# Reshaping a nanobody against pyridoxamine 5-phosphate oxidase

Our target is pyridoxamine 5-phosphate oxidase from Acetobacterium.

Here is its sequence: MNEVISYLNECGVFFISTVDGAKPKVRPFGFVMDYEGKLCICTSNKKPFFSQIKSNPSVEICSSKGAKWMRLQGNAVVCTTPESQAKALAVMPMLSGMYSVGDGSFEIIAIEDGIADFNTMTGEHHQVTL

And here is the starting nanobody, numbered sequentially along the chain: QVQLQESGGGLVQPGGSLRLSCAASGLTVRDYNMGWFRQAPGKEREFVAMISWSGGSTDYADSVKGRFTISRDNGKNTVYLQMDSLKPEDTAVYYCAAALPFSFDVRYPDDIDSWGQGTQVTVSS

In silico complex, binder last:
């Protein structure tokens, strides 16, 4: 798990794909944290991303840097609590300009059942289970 | 808690100028991607301009390049849109927008975290 979070932070931006009915959707993210042993991101429940994961929790994250990339597949599960929100705000204080604990819109999302595959252009591969 | 309040809209003749202001409270404009979108009747809300949180780099929709200028005043916690050489096609409600620093695709309305209430700009002879 630490390897996955460290890699996502090293890349600075990563992309999360979701299902919207029959259509694929993807967008960039920049926030990730370890919360109680789970890989977590944050979002607003007013964004289409949130509606999409509520309808179908299946997600895949892709990120790359240089000749290395990672794919993380898993299920997005809402884990919003005052404690998880507070942790996110502590990890990235800039979020408190937009969001606060208990504001009714700030959501913390865990990636559960995660399987990460790391690959290089020279064919090296290893897998991390979350 | 975040509030973005637009002002400076109004009626102007083609070729004229307006300056829109977006006063922010509950966030610091220096730390976020700030921008402007607009929506004409019966159309989707479309990107106009943005200024990035870091370094202040700017981006514009092709339809307004060279005519519009986005800027910010961190001391007044305010973002501006200077609109010159206005055309009837610029008639719309203009919305101030704010997005987190890692919102990398701010040309899309869905990547915006906070919206203002809007101010009407009408360009008419």
């Amino acid at each position: 798990m630490n390897e996955v979070i460290s890699y996502l932070n090293e890349c600075g931006v990563f992309f999360i794909s979701t299902v919207d009915g029959a259509k694929p959707k993807v967008r960039p993210f920049g926030f990730v944290m370890d919360y109680e042993g789970k890989l977590c991101i944050c979002t607003s429940n007013k964004k289409p991303f949130f509606s999409q994961i509520k309808s179908n929790p299946s997600v895949e994250i892709c990120s790359s840097k240089g000749a290395k990339w990672m794919r993380l597949q898993g299920n997005a599960v809402v884990c919003t609590t005052p404690e998880s929100q507070a942790k996110a705000l502590a990890v990235m204080p800039m979020l408190s300009g937009m969001y606060s604990v208990g504001d009714g819109s700030f959501e913390i999302i865990a990636i559960e059942d995660g399987i990460a595959d790391f690959n290089t252009m020279t064919g090296e591969h290893h897998q991390v289970t979350l | 808690q975040v509030q973005l309040q637009e002002s400076g809209g109004g009626l102007v003749q083609p070729g004229g100028s307006l300056r829109l202001s977006c006063a922010a409270s509950g966030l610091t404009v220096r730390d976020y991607n700030m921008g402007w979108f607009r929506q004409a009747p019966g159309k989707e809300r479309e990107f106009v301009a943005m200024i990035s949180w870091s370094g202040g780099s700017t981006d514009y929709a092709d339809s307004v390049k060279g005519r519009f200028t986005i800027s910010r005043d961190n001391g007044k916690n305010t973002v501006y849109l200077q609109m010159d050489s206005l055309k009837p096609e610029d008639t719309a409600v203009y919305y101030c927008a704010a997005a987190l620093p890692f919102s990398f695709d701010v040309r899309y309305p869905d990547d915006i975290d906070s919206w203002g209430q809007g101010t009407q700009v009408t360009v008419s002879s």

Every structure and every effect on binding that we discuss is computed rather than measured.

## CDR1 and CDR3 at the target's Met94–Met98 helix

We begin with three replacements in the nanobody: D31N, Y32F and I112V. Tyr32 lies against the target's Met94, Gly97 and Met98, hydrogen bonding to the backbone of the first two. Asp31 only grazes target Met94, and Ile112 target Lys47.

Predicted binding is improved, so this becomes the best design so far. Phe32 gives up the hydrogen bonds but stays against target Gly97 and Met98, while Asn31 and Val112 make little contact. Perhaps the ring matters more than its hydroxyl, though we cannot separate the three replacements.

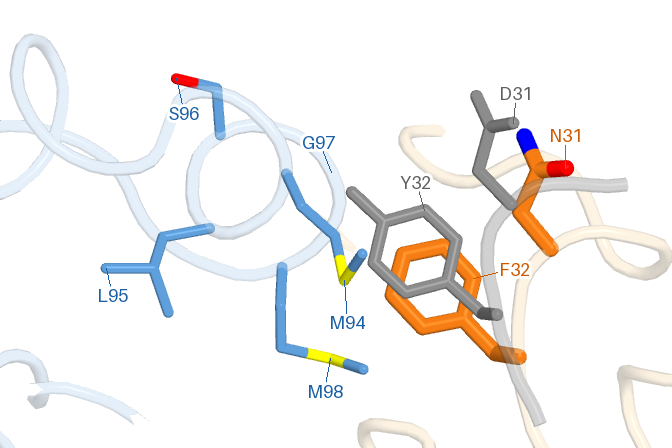
Y32F and D31N beside target Met94, Gly97 and Met98, with old side chains gray, new ones orange and target residues blue. Dashes in these pictures mark polar contacts in a single prediction; some don't hold up in repeat predictions, and the text doesn't count them.

Now take F32T with D113W. Phe32 rests on target Gly97 and Met98. Asp113 forms a salt bridge with target Lys47, touches Met98 and hydrogen bonds to Tyr99.

This is a far poorer predicted binder, and we drop it. It cannot be placed reliably on the target, so we have no new contacts to read. Losing a packing ring and a charge pair together is a plausible cause.

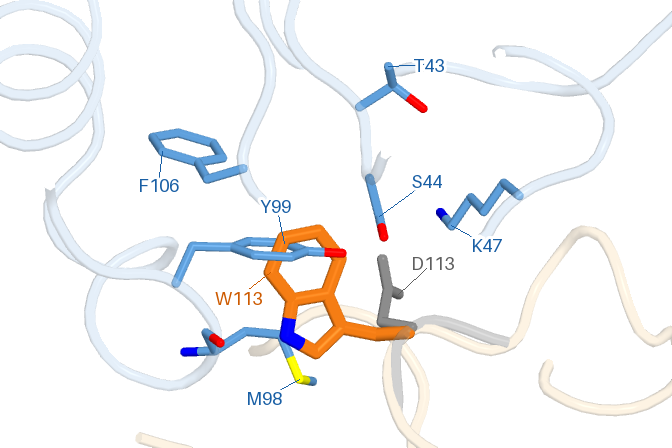
D113W laid onto the earlier design's pose, near target Lys47, Met98 and Tyr99.

What about L100F and F102W, both in CDR3? Leu100 touches the target's Leu95, and Phe102 sits on its Phe29, Gly30 and Met92.

The pair is predicted to be beneficial, and we carry both forward. Phe100 spans target Met94, Leu95, Met98 and Tyr99, while Trp102 adds target Val13 and Leu95 to the old contacts. Although Asp113 loses its hydrogen bond to target Tyr99, the larger rings probably cover this greasy surface more fully, and flexible methionines mould well to aromatic faces.

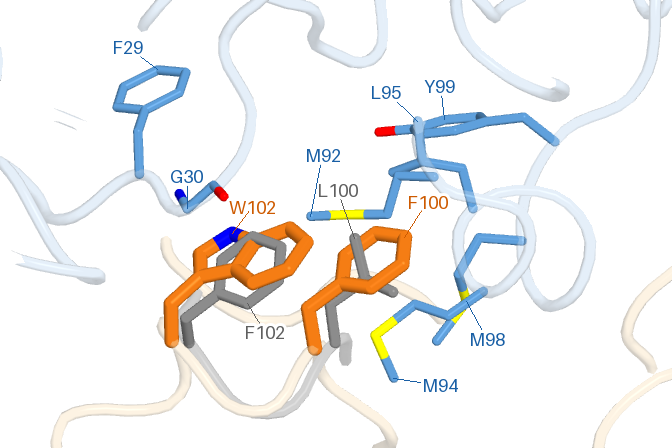
F102W and L100F among target Phe29, Met92, Leu95 and Met98.

Next come F32Y, F100L, W102F and V112I, all returns to starting residues. Phe32 leans on target Met98, Phe100 and Trp102 hold the contacts just described, and Val112 skims target Lys47.

Predicted binding is reduced, so we keep none of them. Tyr32 and Ile112 touch what their predecessors did, but Leu100 loses target Met94 and Tyr99, and Phe102 loses target Val13 and Phe29 while gaining Met94. Contacts regained elsewhere, including the hydrogen bond from Asp113, apparently cannot offset the smaller side chains.

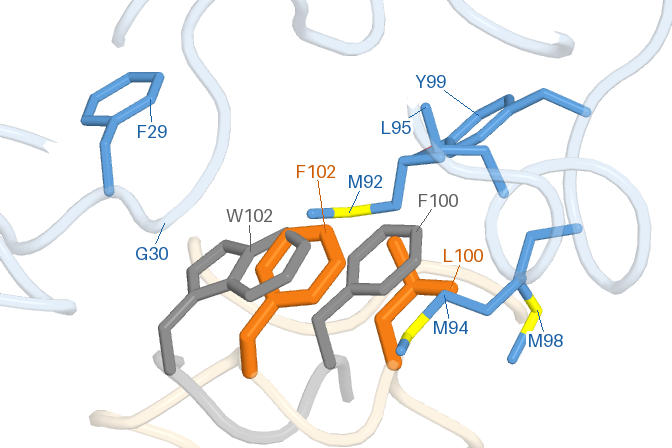
W102F and F100L with target Phe29, Met94, Leu95 and Tyr99.

## Further along CDR3, toward the target's Lys47 and Pro48

Consider D105P and V106L. In the best design so far, neither Asp105 nor Val106 has a lasting contact with the target.

We get a better predicted binder, and both replacements stay. Pro105 and Leu106 make no lasting contact either, so the interface does not explain the gain. Proline restricts the backbone and might steady the loop, but that is conjecture.

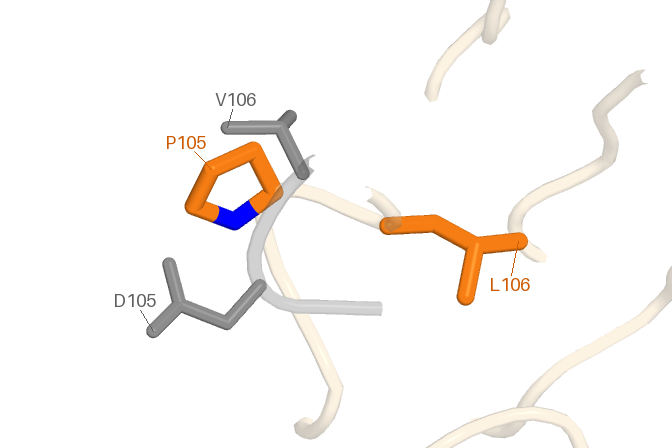
D105P and V106L, with no target residue close enough to be drawn.

Our next design pairs G26L with D110F. Gly26 brushes the target's Gly97, and Asp110 rests against its Pro48.

Together they are expected to hurt, and we set them aside. Leu26 still only brushes target Gly97, while Phe110 keeps target Pro48 and adds a backbone hydrogen bond with Lys47. These contacts offer no clear explanation. The cost may lie in losing glycine's flexibility, or a negative charge near the lysine.

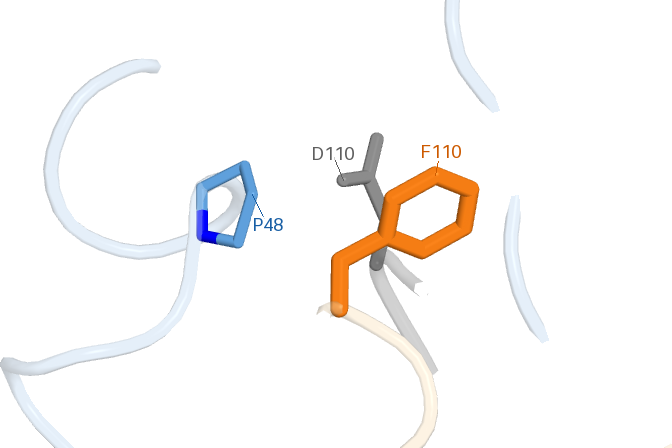
D110F next to target Pro48.

Suppose we make D110E and D113Y. Asp110 touches target Pro48, and Asp113 pairs with target Lys47 while touching Met98.

Predicted binding falls sharply, and both aspartates stay. Glu110 trades target Pro48 for a backbone hydrogen bond with Lys47. Tyr113 lies against target Lys47, Met98 and Tyr99, but the salt bridge is gone. Extra packing seems a poor substitute for that charge pair.

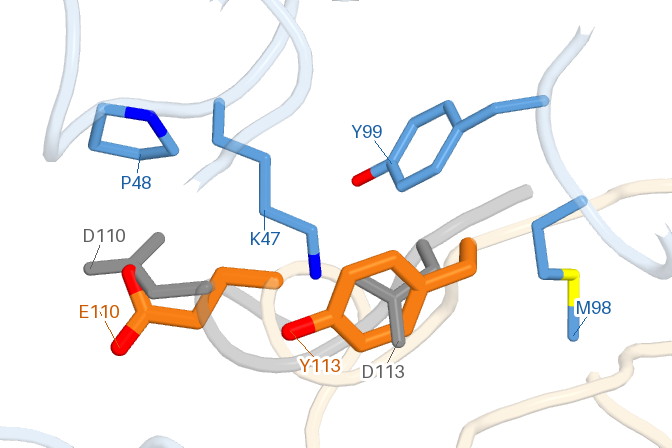
D113Y and D110E near target Lys47, Pro48, Met98 and Tyr99.

## The target's hydrophobic surface, from Val13 to Tyr99

Now we try F100P and W102Y. Phe100 covers target Met94, Leu95, Met98 and Tyr99, and Trp102 covers target Val13, Phe29, Gly30 and Met92.

The combination is predicted to be strongly deleterious and is discarded. Pro100 hardly reaches target Met98, and Tyr102 retains only target Phe29 and Gly30. Much of the hydrophobic contact has vanished, which probably accounts for the loss.

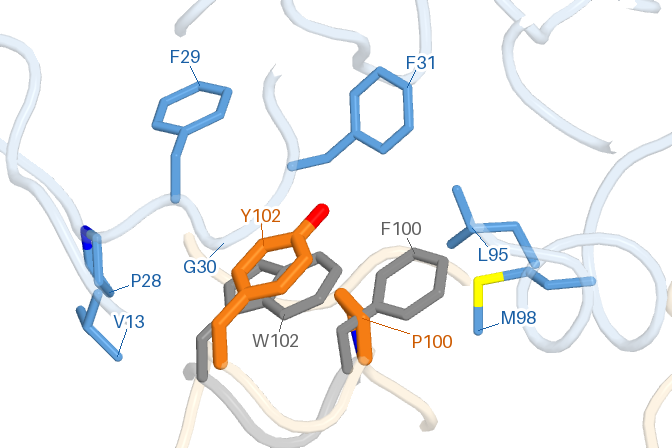
W102Y and F100P with target Val13, Phe29, Gly30 and Met98.

Here are four at once: G26P, F100Y, D110Y and S114V. Gly26 grazes target Gly97, Phe100 lies along the target helix, Asp110 meets target Pro48, and Ser114 meets target Met98.

The result is a much poorer predicted binder, which we leave behind. Tyr100 keeps the ring's contacts and even hydrogen bonds to the backbone of target Leu95, and Val114 still meets Met98. Pro26 and Tyr110, however, have no stable contact. A new hydrogen bond is thus no guarantee, and any of the four could be responsible.

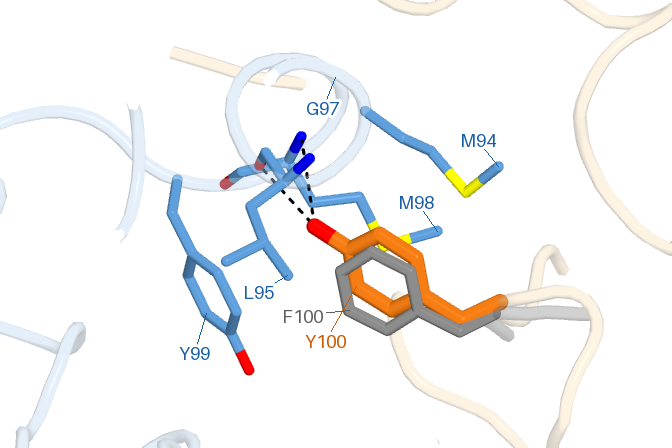
F100Y against target Met94, Leu95, Met98 and Tyr99.

What happens with F32S and S114A? Both Phe32 and Ser114 touch the target's Met98, and Phe32 also covers its Gly97.

Predicted binding is greatly reduced, so neither is kept. Ser32 and Ala114 scarcely reach target Met98. The likely lesson is that this methionine needs to be enclosed, and shorter side chains leave it exposed.

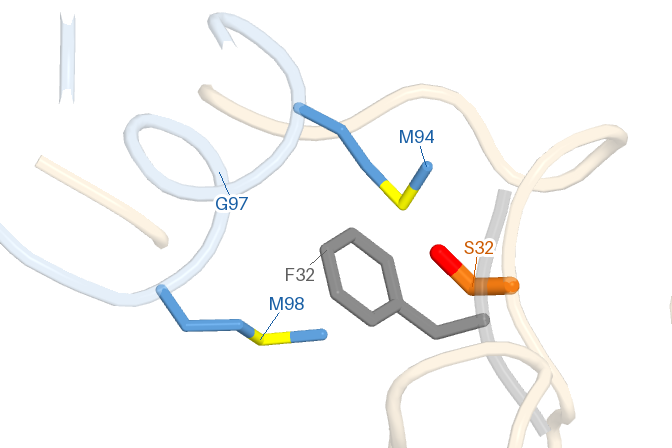
F32S beside target Met94, Gly97 and Met98.

## CDR3 across the hydrophobic and charged patches

We turn to P101Y, W102F, D110S and D111I. Pro101 touches target Met94, Trp102 the patch around target Phe29, and Asp110 target Pro48. Asp111 lightly contacts the target's Arg27, Pro28 and Lys47.

This set is expected to hurt badly, and we pass it over. No trustworthy arrangement of the complex emerges. Changing the loop's shape, shrinking a ring and removing two acids near basic target residues could all contribute.

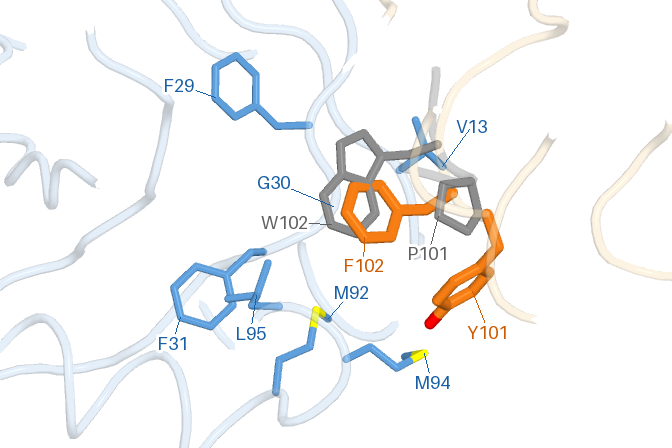
W102F and P101Y near target Val13, Phe29, Met92 and Met94.

Then we have F100H with D110S. Phe100 contacts target Met94, Leu95, Met98 and Tyr99, while Asp110 contacts target Pro48.

Predicted binding drops steeply, leaving the best design so far in place. The nanobody's position is too uncertain to assign contacts. Histidine is smaller and more polar than phenylalanine and may suit these neighbours poorly, but the lost charge at 110 could matter too.

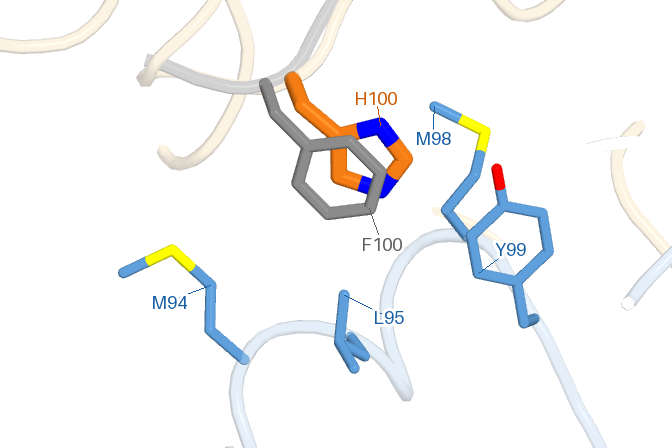
F100H with target Met94, Leu95, Met98 and Tyr99.

Another design combines D110F, D111R and D113F. Asp110 sits on target Pro48, Asp111 skims target Arg27, Pro28 and Lys47, and Asp113 makes the salt bridge to that lysine.

It is a far poorer predicted binder and goes no further. We have no dependable complex to inspect, but removing three acids and adding an arginine probably spoils the charge match with the target's Arg27 and Lys47.

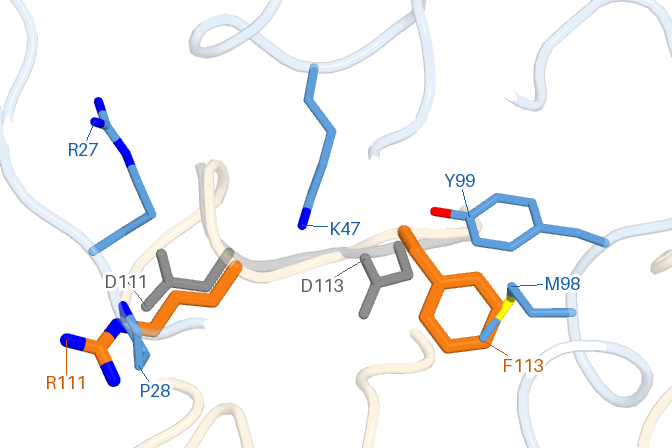
D113F and D111R laid onto the earlier design's pose, near target Arg27, Lys47 and Met98.

Now look at W53Y, D110E and V112I. Trp53, in CDR2, has no consistent target contact, Asp110 touches target Pro48, and Val112 just reaches target Lys47.

Predicted binding is essentially unchanged, and we stay with the best design so far. Each new residue behaves much like the old, with Glu110 still on target Pro48. Either acid seems acceptable here, which points to D113Y as the likelier cause of the loss when it accompanied D110E.

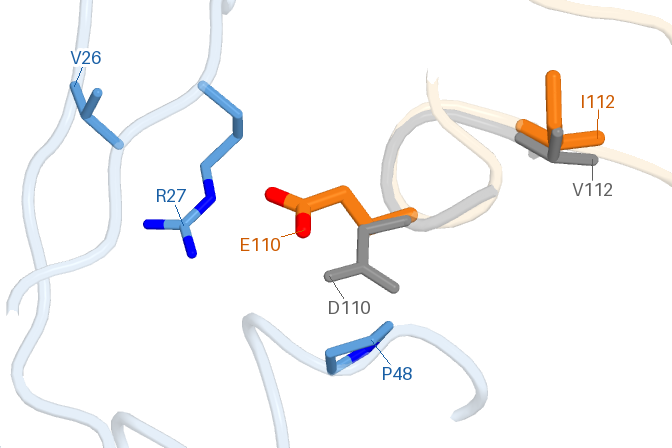
D110E and V112I near target Val26, Arg27 and Pro48.

## Around the target's Gly97, Met98 and Met94

Let us take L27N, V29I, W53Y and Y108D. Leu27 makes glancing contact with target Gly97 and Met98, while Val29, Trp53 and Tyr108 have no persistent partner on the target.

These are expected to help, and all four go forward. Asn27 settles against target Gly97, and the other three remain without steady contacts. The nanobody's Gln1 now touches target Met98 and Tyr99 and hydrogen bonds to target Asp103. A rearranged CDR1 may let the N-terminus approach, though no single replacement can take the credit.

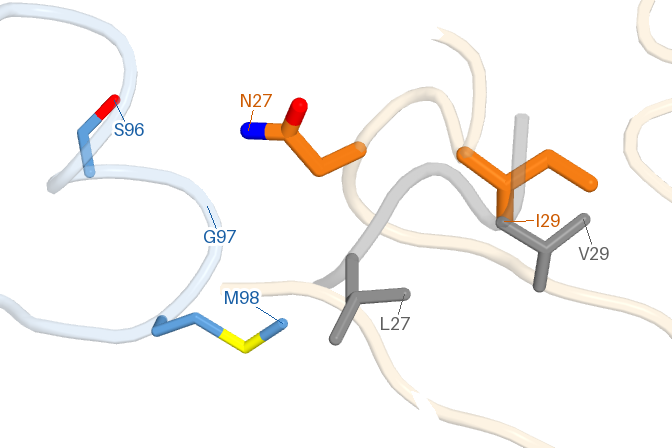
L27N and V29I with target Ser96, Gly97 and Met98.

From there we make N27L, F32Y, F100L and W102F, restoring four starting residues. Asn27 touches target Gly97, Phe32 and Phe100 both contact target Met98 and its neighbours, and Trp102 now reaches target Val13, Phe29, Gly30, Met92 and Met94.

Predicted binding is much reduced, so we reject the set. Tyr32 hydrogen bonds to the backbone of target Met94, and Leu27 shifts to target Met98. But Leu100 loses target Met98 and Tyr99, Phe102 keeps only target Phe29 and Gly30, and Gln1 loses its new contacts. Again, the lost packing appears to outweigh the gains.

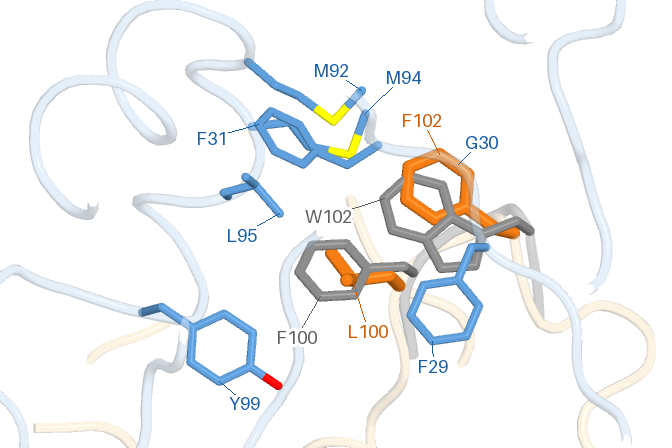
W102F and F100L among target Phe29, Gly30, Met94 and Leu95.

And what of P101M, W102F and D113I? Pro101 lies on target Met94, Trp102 on the patch around target Phe29, and Asp113 pairs with target Lys47 and touches Met98.

The trio is predicted to be highly deleterious and is not adopted. With no reliable placement on the target, we can only suspect some mix of a looser loop, a smaller ring and a missing salt bridge.

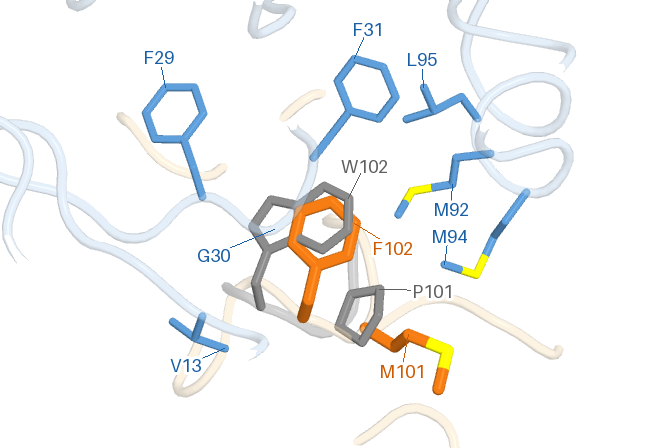
W102F and P101M near target Val13, Phe29, Met92 and Met94.

## The interface as a whole

The best design overall carries L27N, V29I, D31N, Y32F, W53Y, L100F, F102W, D105P, V106L, Y108D and I112V. It is a far better predicted binder than the start, and its interface is modelled with confidence.

Here is its sequence: QVQLQESGGGLVQPGGSLRLSCAASGNTIRNFNMGWFRQAPGKEREFVAMISYSGGSTDYADSVKGRFTISRDNGKNTVYLQMDSLKPEDTAVYYCAAAFPWSFPLRDPDDVDSWGQGTQVTVSS

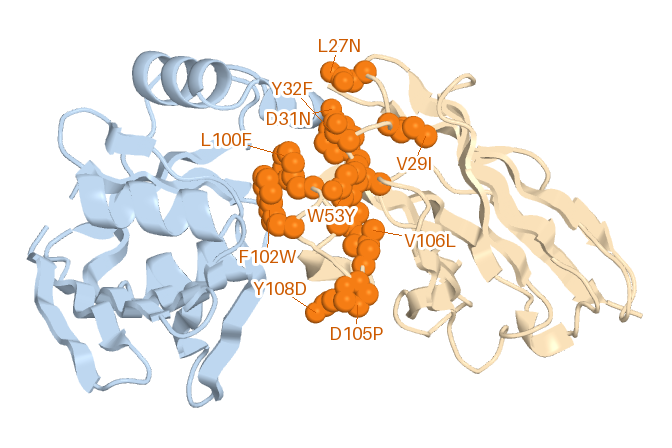
The whole final complex, with the target pale blue, the nanobody pale orange and side chains that differ from the start as orange spheres.

So what does this target want? Because replacements always came in groups, we are inferring from patterns. The predictions favor large, mostly nonpolar rings on the nanobody: Phe32 and Phe100 around the target's Met98, and Trp102 across its Val13, Phe29, Gly30 and Met92. They also favor keeping Pro101 against target Met94 and Ser114 against target Met98.

Beside that hydrophobic core, they favor negative charge, with Asp113 paired to target Lys47 and an acid at 110 beside target Pro48. At the rim, Asn27 on target Gly97 and Gln1 reaching target Ser100 and Asp103 extend the interface. Pro105 and Leu106 are favored as a pair, despite making no lasting contact.

What the predictions disfavor are designs that shrink the three rings or make them more polar, replace Pro101, or trade the acids at 110 and 113 for uncharged residues. An extra hydrogen bond is not expected to make up for lost hydrophobic coverage or a broken salt bridge.